Engineer: The target is a thioesterase domain-containing protein from Dothideomycetes: MADTSAFQQRMADMKEMFQGLEPEDRIMLILRGIQTLDDRFTAEFFDDTFKFVGVTRPKDGTAVVTFSFPVKKFYTNIMGSLHGGAQATIFDAVTTLALQAVAEPEKGQWLEGGGVSRTLNVTYLRPAPEGERVLLECEVVHAGKRLCLLRGVMKRERDGAIISTCEHNKSVVERGNDWKL

The starting nanobody, numbered sequentially along the chain, is: EVQLLESGGGLVQAGDSLRLSCAASGRTRSLLSMGWFRQAPGKEREFVAAILLPIDATYYADSVKGRFTISRDNAKNTVYLQMNSLKPEDTAIYYCAADTDLDSVGRFRRNAAGYWGQGTQVTVSS

The predicted pose of the binder on its target:
């Protein structure tokens, strides 16, 4: 991490910018930021075909954020189906984006990368071949000051059949840690 | 690497309009923001306007709000500054700027950016 004053200035700049944005705009901006990282492990997973669809809020303090993407060859295993590791990678990054639907940017809560993962549990139920369109629903089940619980479901867009599910537990990053998204 | 090329500067009369263009080339998919700065003779460079490319959110300095409009043409990787109701105090070298960071608008307001153009002169006579 850069020195403390530079970090504090960067956080202030982000709070100012994010305070003026609707949650949907914050999600799209962060997704685009992820899509431009060409020197990271995830660079090939999030191209321009990975789309934000929308947000719903079934209860106060919760949200469901939906994305859509096609299964591209890069994401497949040797049998031609969406790779289990690719699914875990997508769940890890994208369920974290759902926190922006409930985050309070003026307080800095969940602003930078959404904390760190404590557990990521994926259950694989159906294959999704190359070319299949996937609808990914990301739910904020609970978001506290230090801990959150996120859930994800990947469905075949054409018929709603469940491809896989995810439970993702995260905690805040302590100040002074260098881990970042 | 990103290169920025400004155009559209010139000499105009007070009250006239002028449109500046900034064409970006190179690794432009990494850009999250573009904007305009200006530097008048004997003064520090100052922020004028910015646009967050993914969502088209726009930001303006108070001195130009209501008179200047920033916009873009995604098909050409080009950002525009429409300057209406020009005043002699708008005389300056106008610089295009761009950045790849999520905090880039705040950085623009502190006169910092990742990429800069060479500038184009705008002169507004009485």
């Amino acid at each position: 991490m850069a020195d403390t004053s530079a970090f504090q200035q960067r956080m202030a700049d982000m709070k100012e910018m994010f305070q003026g944005l609707e949650p949907e705009d914050r999600i799209m901006l962060i997704l685009r930021g992820i899509q431009t990282l060409d020197d990271r492990f995830t660079a090939e997973f999030f191209d321009d075909t990975f789309k934000f669809v929308g947000v719903t809020r079934p209860k106060d303090g919760t949200a469901v954020v939906t994305f859509s993407f096609p299964v591209k060859k890069f994401y497949t295993n040797i049998m031609g189906s969406l790779h289990g590791g690719a699914q875990a990678t997508i769940f890890d990054a994208v369920t974290t984006l759902a926190l922006q639907a409930v985050a309070e940017p003026e307080k800095g809560q969940w602003l930078e990368g959404g904390g760190v993962s404590r557990t990521l549990n994926v259950t694989y139920l159906r294959p999704a071949p190359e070319g299949e369109r996937v609808l990914l629903e990301c739910e904020v089940v609970h978001a506290g000051k230090r801990l959150c619980l996120l859930r994800g479901v990947m469905k075949r867009e054409r018929d709603g059949a469940i491809i896989s599910t995810c439970e993702h537990n995260k905690s805040v990053v302590e100040r002074g840690n260098d881990w970042k998204l | 690497e990103v290169q920025l090329l400004e155009s559209g500067g010139g000499l105009v009369q007070a009250g006239d309009s002028l449109r500046l263009s900034c064409a970006a080339s190179g690794r432009t998919r990494s850009l999250l923001s573009m904007g305009w700065f200006r530097q008048a003779p004997g003064k520090e460079r100052e922020f004028v306007a910015a646009i967050l490319l993914p969502i088209d959110a726009t930001y303006y300095a108070d001195s130009v709000k209501g008179r200047f409009t920033i916009s873009r043409d995604n098909a050409k990787n080009t950002v525009y500054l429409q300057m209406n109701s020009l005043k002699p105090e708008d005389t300056a070298i106008y610089y295009c700027a761009a950045d790849t960071d999520l905090d880039s608008v705040g950085r623009f307001r502190r006169n910092a950016a990742g990429y800069w153009g060479q500038g184009t002169q705008v002169t507004v006579s009485s």

Analyst: Nothing here is measured; every structure and every effect comes from computer prediction.

Engineer: Does binding rise after the nanobody mutations Pro54Leu and Val105Asn?

Analyst: No, it is predicted to fall sharply. In the parent sequence, CDR2's Pro54 rests against target Leu29 and Arg32, and CDR3's Val105 against target Met17. The mutant has no reliable pose. Losing proline's rigidity or putting a polar amide beside methionine could each hurt, but the pair can't be separated.

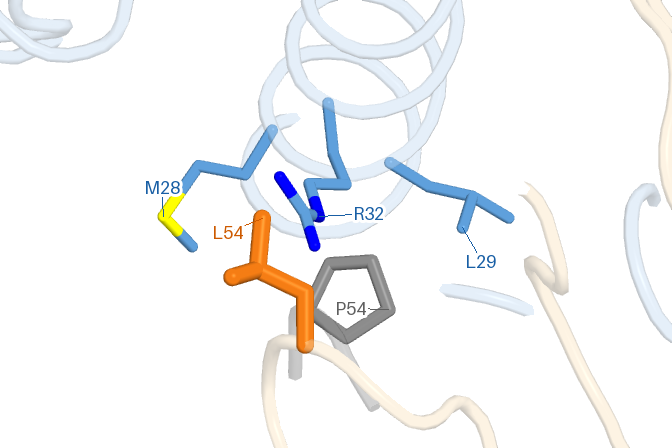
Pro54Leu near target Met28, Leu29 and Arg32, with the old side chain gray, the new one orange and target residues blue. Dashes in these pictures mark polar contacts in a single prediction; the text counts only contacts that most of the models share.

Engineer: Does Leu32Gln leave binding increased, decreased or unchanged?

Analyst: Decreased, by prediction. CDR1's Leu32 lies against a target helix at Arg32 and Gly33, and with glutamine the complex can't be placed confidently. Glycine leaves the helix surface exposed, which may suit a nonpolar neighbor better.

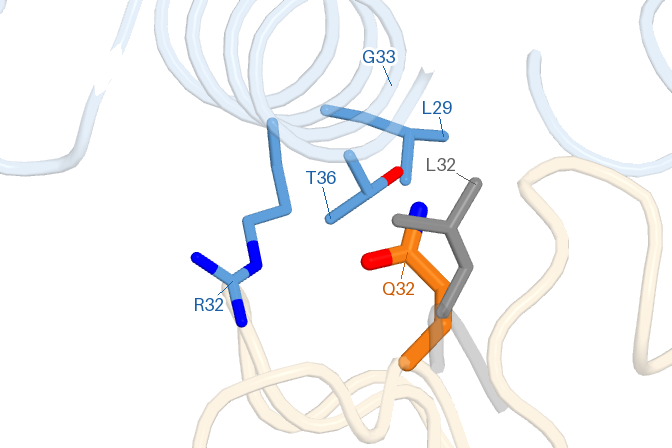
Leu32Gln beside target Leu29, Arg32, Gly33 and Thr36.

Engineer: What is expected of Gly106Arg relative to the parent sequence?

Analyst: Binding is likely much impaired. Gly106 in CDR3 only grazes target Asp13. Arginine might seem a natural partner for that acid, but no dependable pose emerges. Perhaps it is too long, or too close to the binder's own Arg109 and Arg110.

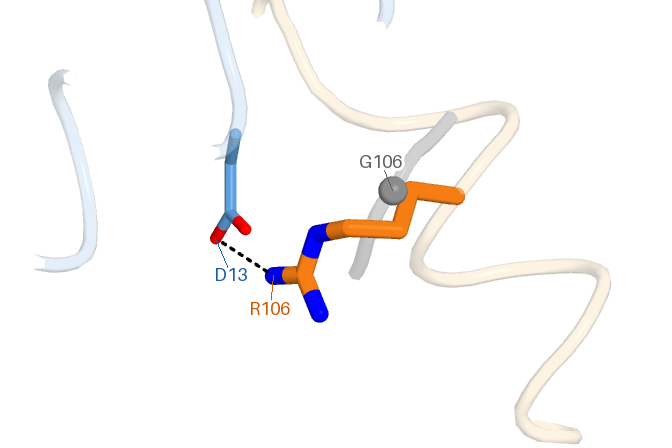
Gly106Arg beside target Asp13.

Engineer: Is binding lost with Tyr59Trp and Arg110Lys?

Analyst: Yes, predicted binding declines steeply. CDR2's Tyr59 brushes target Met17 and Leu21, while CDR3's Arg110 touches target Gln9 and forms a salt bridge with Asp13. The mutant's pose is uncertain. Tryptophan adds bulk, and lysine keeps the charge without arginine's forked hydrogen-bonding tip; either could be responsible.

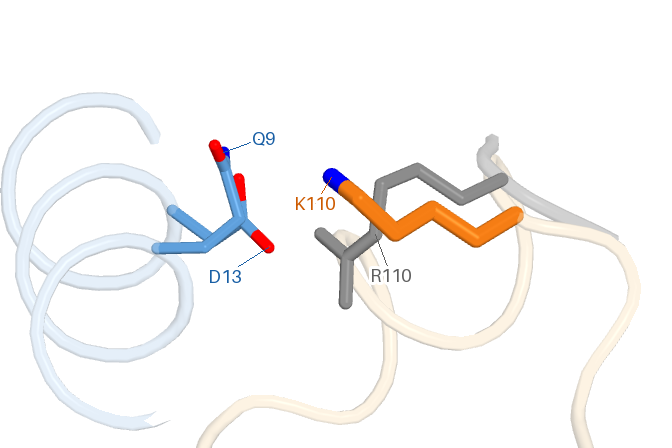
Arg110Lys near target Gln9 and Asp13.

Engineer: Does binding rise after Leu32Tyr?

Analyst: No, it falls in the model. Tyrosine keeps leucine's contacts with target Arg32 and Gly33, and both touches Leu29 and hydrogen-bonds to its backbone. Binder Leu102 also reaches target Met17. These added contacts don't explain the decline.

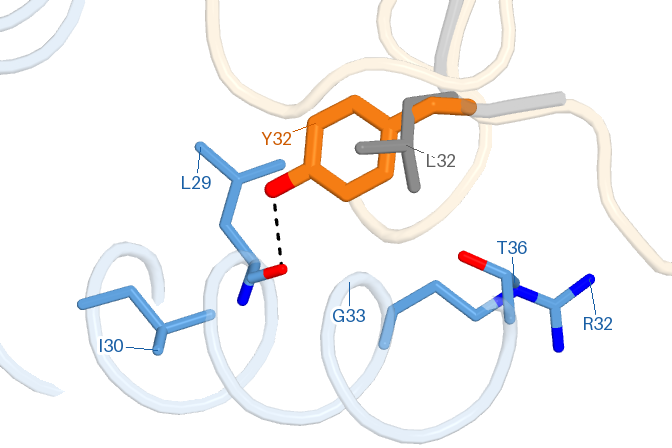
Leu32Tyr among target Leu29, Ile30, Arg32, Gly33 and Thr36.

Engineer: How would you classify Ser30Arg?

Analyst: Predicted binding is essentially unchanged. CDR1's Ser30 hardly meets target Thr36, whereas arginine lies against it and hydrogen-bonds to its backbone. Binder Arg29 also gains a bond to target Gln35's backbone. Such bonds may merely replace those with water. The starting design remains the parent sequence.

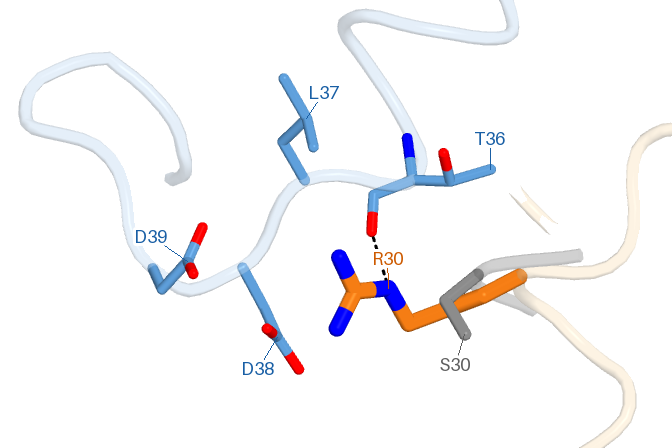
Ser30Arg near target Thr36, Leu37, Asp38 and Asp39.

Engineer: What is the expected outcome of Leu32Tyr together with Asp103Phe?

Analyst: Likely impaired binding. CDR3's Asp103 touches target Arg10 but sits near the like-charged Asp13; phenylalanine removes that charge and contacts Arg10 and Met14. Tyr32 again bonds to target Leu29's backbone, but leaves Arg32, and binder Arg29 loses its salt bridge to target Asp48. Since Leu32Tyr is unfavorable alone, phenylalanine may not be at fault.

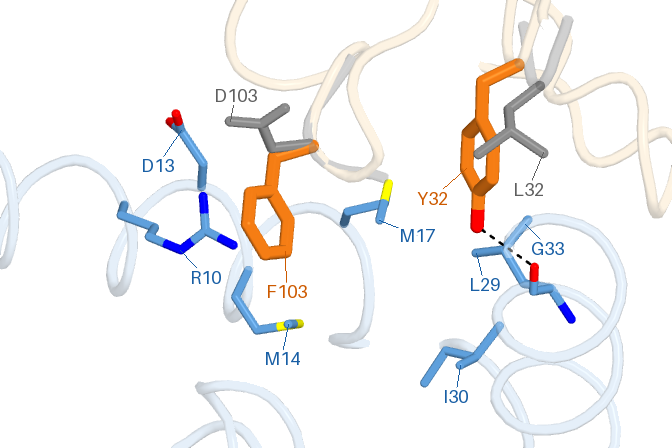
Asp103Phe and Leu32Tyr with target Arg10, Asp13, Met14, Met17, Leu29, Ile30 and Gly33.

Engineer: Is binding lost with Leu32His?

Analyst: Yes, it is predicted to decline. Leucine's fit against target Arg32 and Gly33 gives way to an unresolved pose. A flat, polar ring may be a poor substitute for a branched hydrocarbon here.

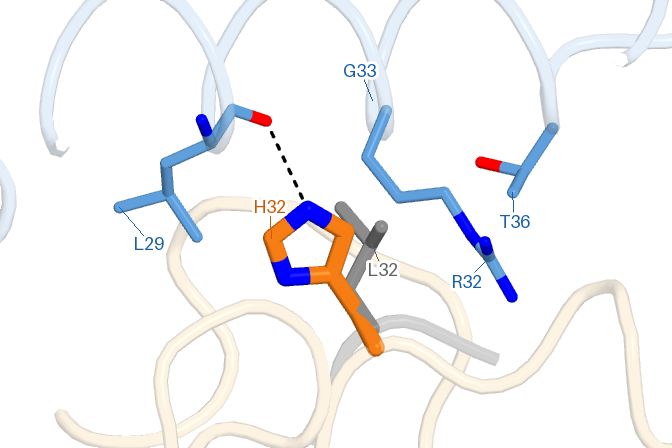
Leu32His beside target Leu29, Arg32, Gly33 and Thr36.

Engineer: Does binding rise after Leu32Phe?

Analyst: No, computed binding falls. Phenylalanine keeps target Gly33 but trades Arg32 for Leu29. Binder Leu102 picks up target Met17 and Phe18, while Asp103 loses target Arg10. With polar and aromatic replacements both trailing, this position seems to need leucine's shape as well as its greasiness.

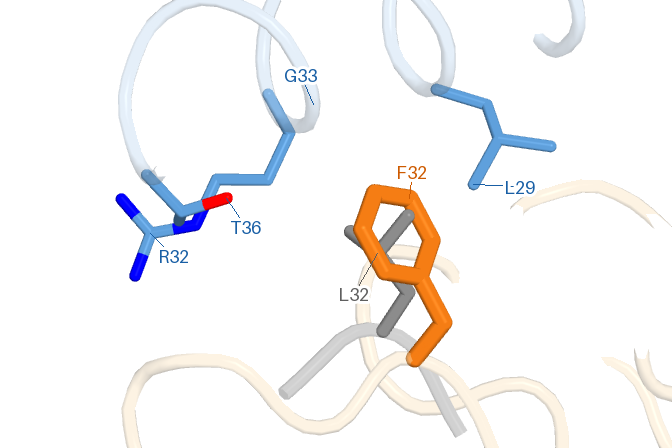
Leu32Phe beside target Leu29, Arg32, Gly33 and Thr36.

Engineer: Is binding increased, decreased or unchanged by Asp103Leu?

Analyst: Increased, according to the prediction. Leucine keeps the contact with target Arg10 and also settles against Asp13 and Met14, while binder Arg29 gains a hydrogen bond to target Gln35's backbone. The benefit plausibly comes from ending the repulsion with Asp13 and covering a nonpolar stretch of helix. This becomes the parent sequence.

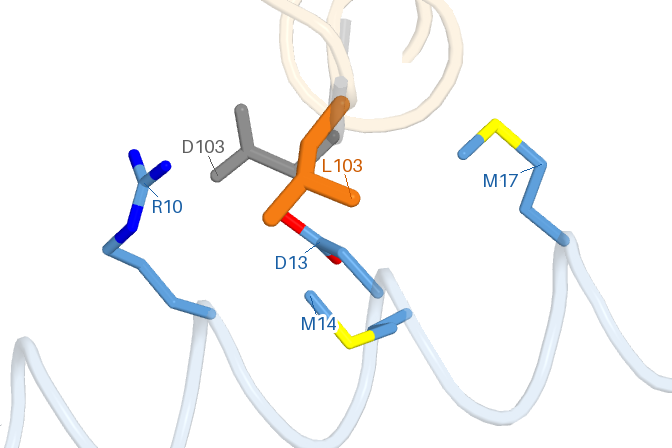
Asp103Leu among target Arg10, Asp13, Met14 and Met17.

Engineer: What do you expect from Asp101Tyr and Arg110Tyr against that parent sequence?

Analyst: Binding is likely far weaker. These CDR3 residues form salt bridges, Asp101 with target Arg10 and Arg110 with target Asp13. Both bridges vanish and the nanobody docks differently: Tyr101 meets target Arg32, Gly33 and Leu29's backbone, and Tyr110 meets Met11 and Met14. The charge pairs may help fix the orientation.

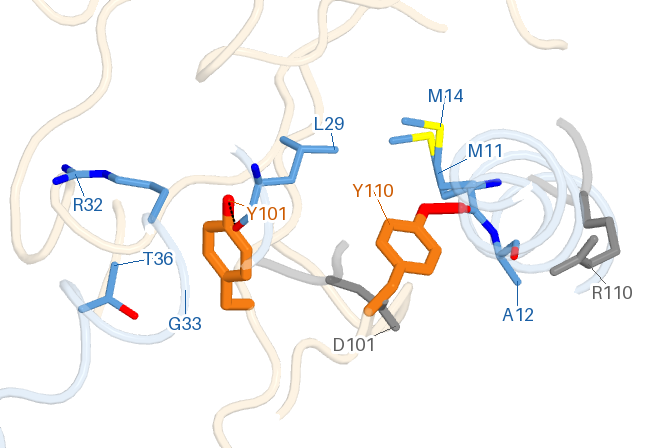
Arg110Tyr and Asp101Tyr, with the old binder laid onto the new pose, near target Met11, Ala12, Met14, Leu29, Arg32, Gly33 and Thr36.

Engineer: Is binding lost with Leu32Glu and Arg110Thr?

Analyst: Yes, the predicted decline is large, with no trustworthy pose. Glutamate puts a charge where leucine lay against target Arg32 and Gly33, and short, neutral threonine cannot form a salt bridge with target Asp13. Their shares of the loss are unknown.

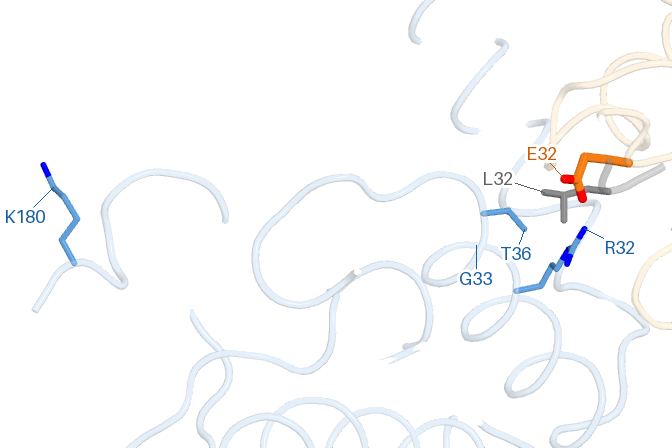
Leu32Glu near target Arg32, Gly33, Thr36 and Lys180.

Engineer: Does binding rise after Ala57Lys?

Analyst: No, it stays about flat in the model. CDR2's Ala57 just skims Leu21 in a target loop. Lysine's longer chain lies against that leucine, apparently to little effect, so the parent sequence keeps alanine.

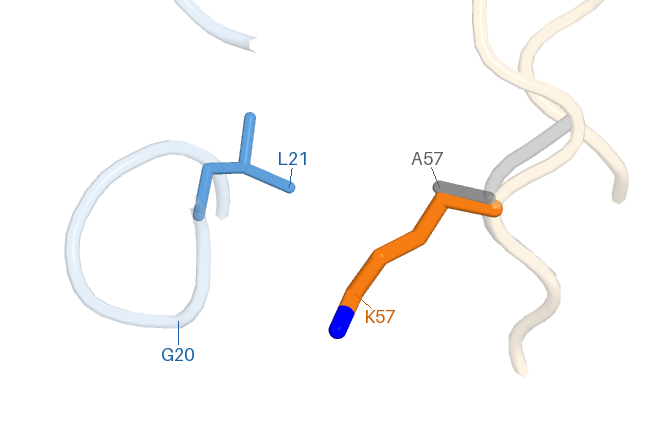
Ala57Lys beside target Gly20 and Leu21.

Engineer: How do you classify Leu52Lys with Leu103Val?

Analyst: Greatly decreased, in predicted binding. CDR2's Leu52 touches target Met17; lysine touches Met17 and Leu29, placing a charge among nonpolar groups, which is probably costly. Val103 keeps leucine's partners, though it is shorter. Binder Pro54 loses target Leu29, and Arg29 its bond to target Gln35. Neither mutation can be blamed alone.

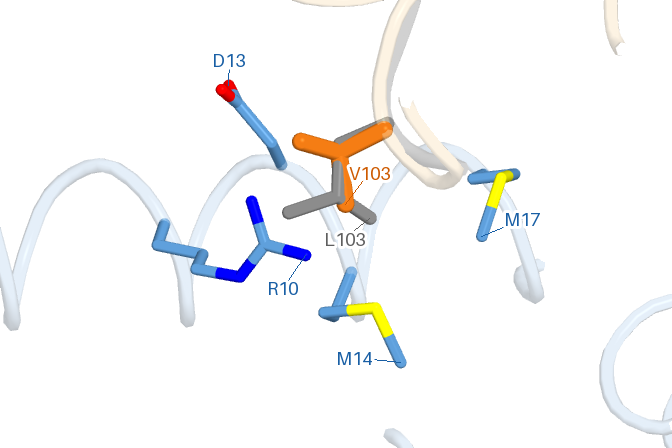
Leu103Val among target Arg10, Asp13, Met14 and Met17.

Engineer: What is expected of Ala57Lys combined with Gly106Val?

Analyst: Likely improved binding, and both mutations join the parent sequence. Where glycine only grazed target Asp13, valine nestles against Asp13, Glu16 and Met17. Lys57 touches target Leu21 and now hydrogen-bonds to Gly20's backbone. Binder Leu103 gains target Met17, though Leu32, Ile55 and Arg110 lose target Gly33, Leu21 and Gln9, respectively. Ala57Lys alone is neutral, which points to valine or the combination. A compact side chain may fill a space that cannot take arginine.

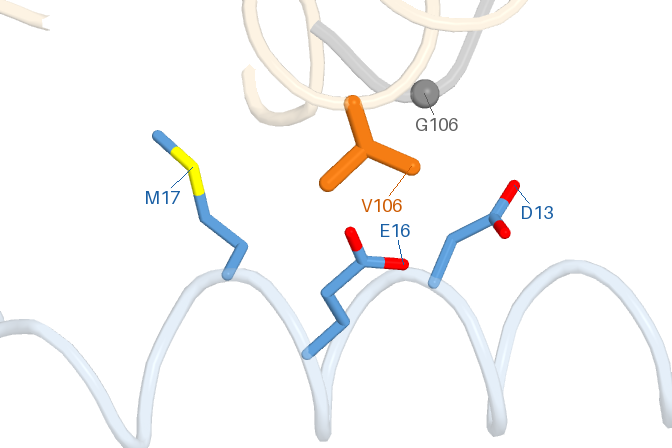
Gly106Val beside target Asp13, Glu16 and Met17.

Engineer: Is binding lost with Arg29Tyr?

Analyst: No, it is predicted to be preserved. In CDR1, tyrosine gives up the salt bridge to target Asp48 and the bond to Gln35. However, it keeps the backbone hydrogen bond to target Arg32, removes the like charge beside it, and hydrogen-bonds to Asp38. These effects may cancel, and the parent sequence keeps arginine.

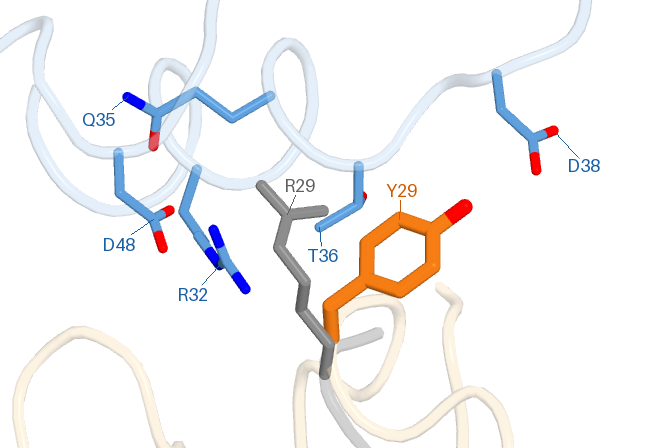
Arg29Tyr near target Arg32, Gln35, Thr36, Asp38 and Asp48.

Engineer: Does binding rise after Ile55Val and Val105Ile?

Analyst: Yes, predicted binding rises, and both are kept. CDR2's residue 55 still contacts target Asp25 and Met28, residue 105 still contacts Met17, and binder Leu52 gains target Leu21. Trimming one side chain and extending the other may refine the fit, though neither can take the credit alone.

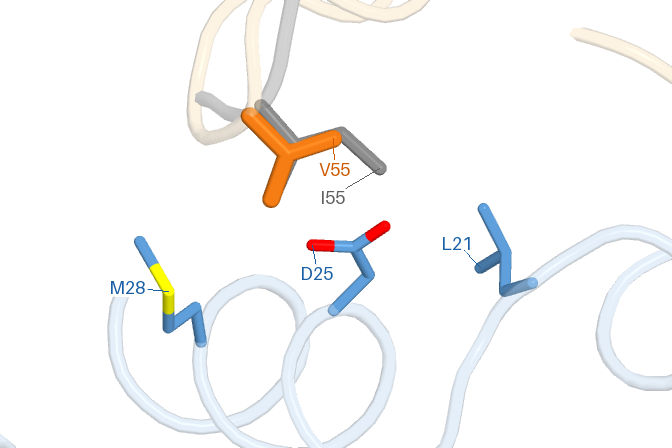
Ile55Val beside target Leu21, Asp25 and Met28.

Engineer: Which design is best overall?

Analyst: The one carrying Ile55Val, Ala57Lys, Asp103Leu, Val105Ile and Gly106Val. Its predicted binding is far better than the start's, with a confidently modelled interface: EVQLLESGGGLVQAGDSLRLSCAASGRTRSLLSMGWFRQAPGKEREFVAAILLPVDKTYYADSVKGRFTISRDNAKNTVYLQMNSLKPEDTAIYYCAADTDLLSIVRFRRNAAGYWGQGTQVTVSS

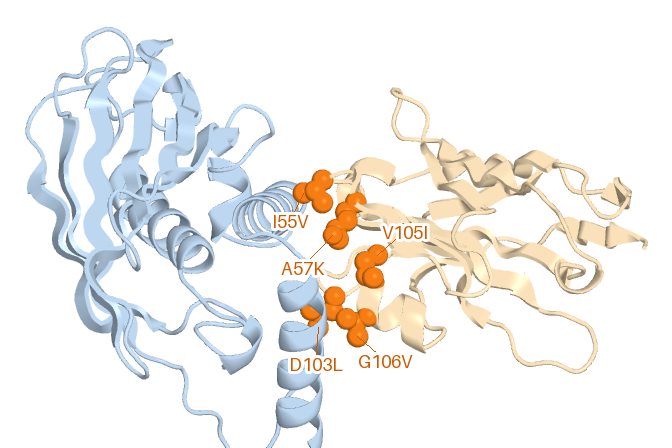
The whole final complex, with the target pale blue, the binder pale orange and side chains that differ from the start as orange spheres.

Engineer: What does this target want from a binder?

Analyst: The predictions favor aliphatic side chains fitted to its helices. Binder Leu103, Ile105 and Val106 gather around target Met17, with Leu103 extending to Arg10, Asp13 and Met14. Binder Leu52, Pro54, Val55 and Leu102 cover the patch of target Leu21, Met28 and Leu29, with Lys57 alongside at Gly20. At binder position 32, facing target Arg32, leucine beats every alternative tried.

Around that core, they favor keeping the salt bridges: binder Arg110 with target Asp13, Arg109 with Glu16, Arg27 with Asp38, and Asp101 with Arg10, although Arg109 and Arg27 are never varied. Binder positions 29 and 30 look more tolerant.

They argue against an acid at binder position 103, arginine at 106, and polar or aromatic residues at 32. Replacing Arg110 or Pro54, or making 52 or 105 polar, also looks risky, though that evidence comes only from paired mutations.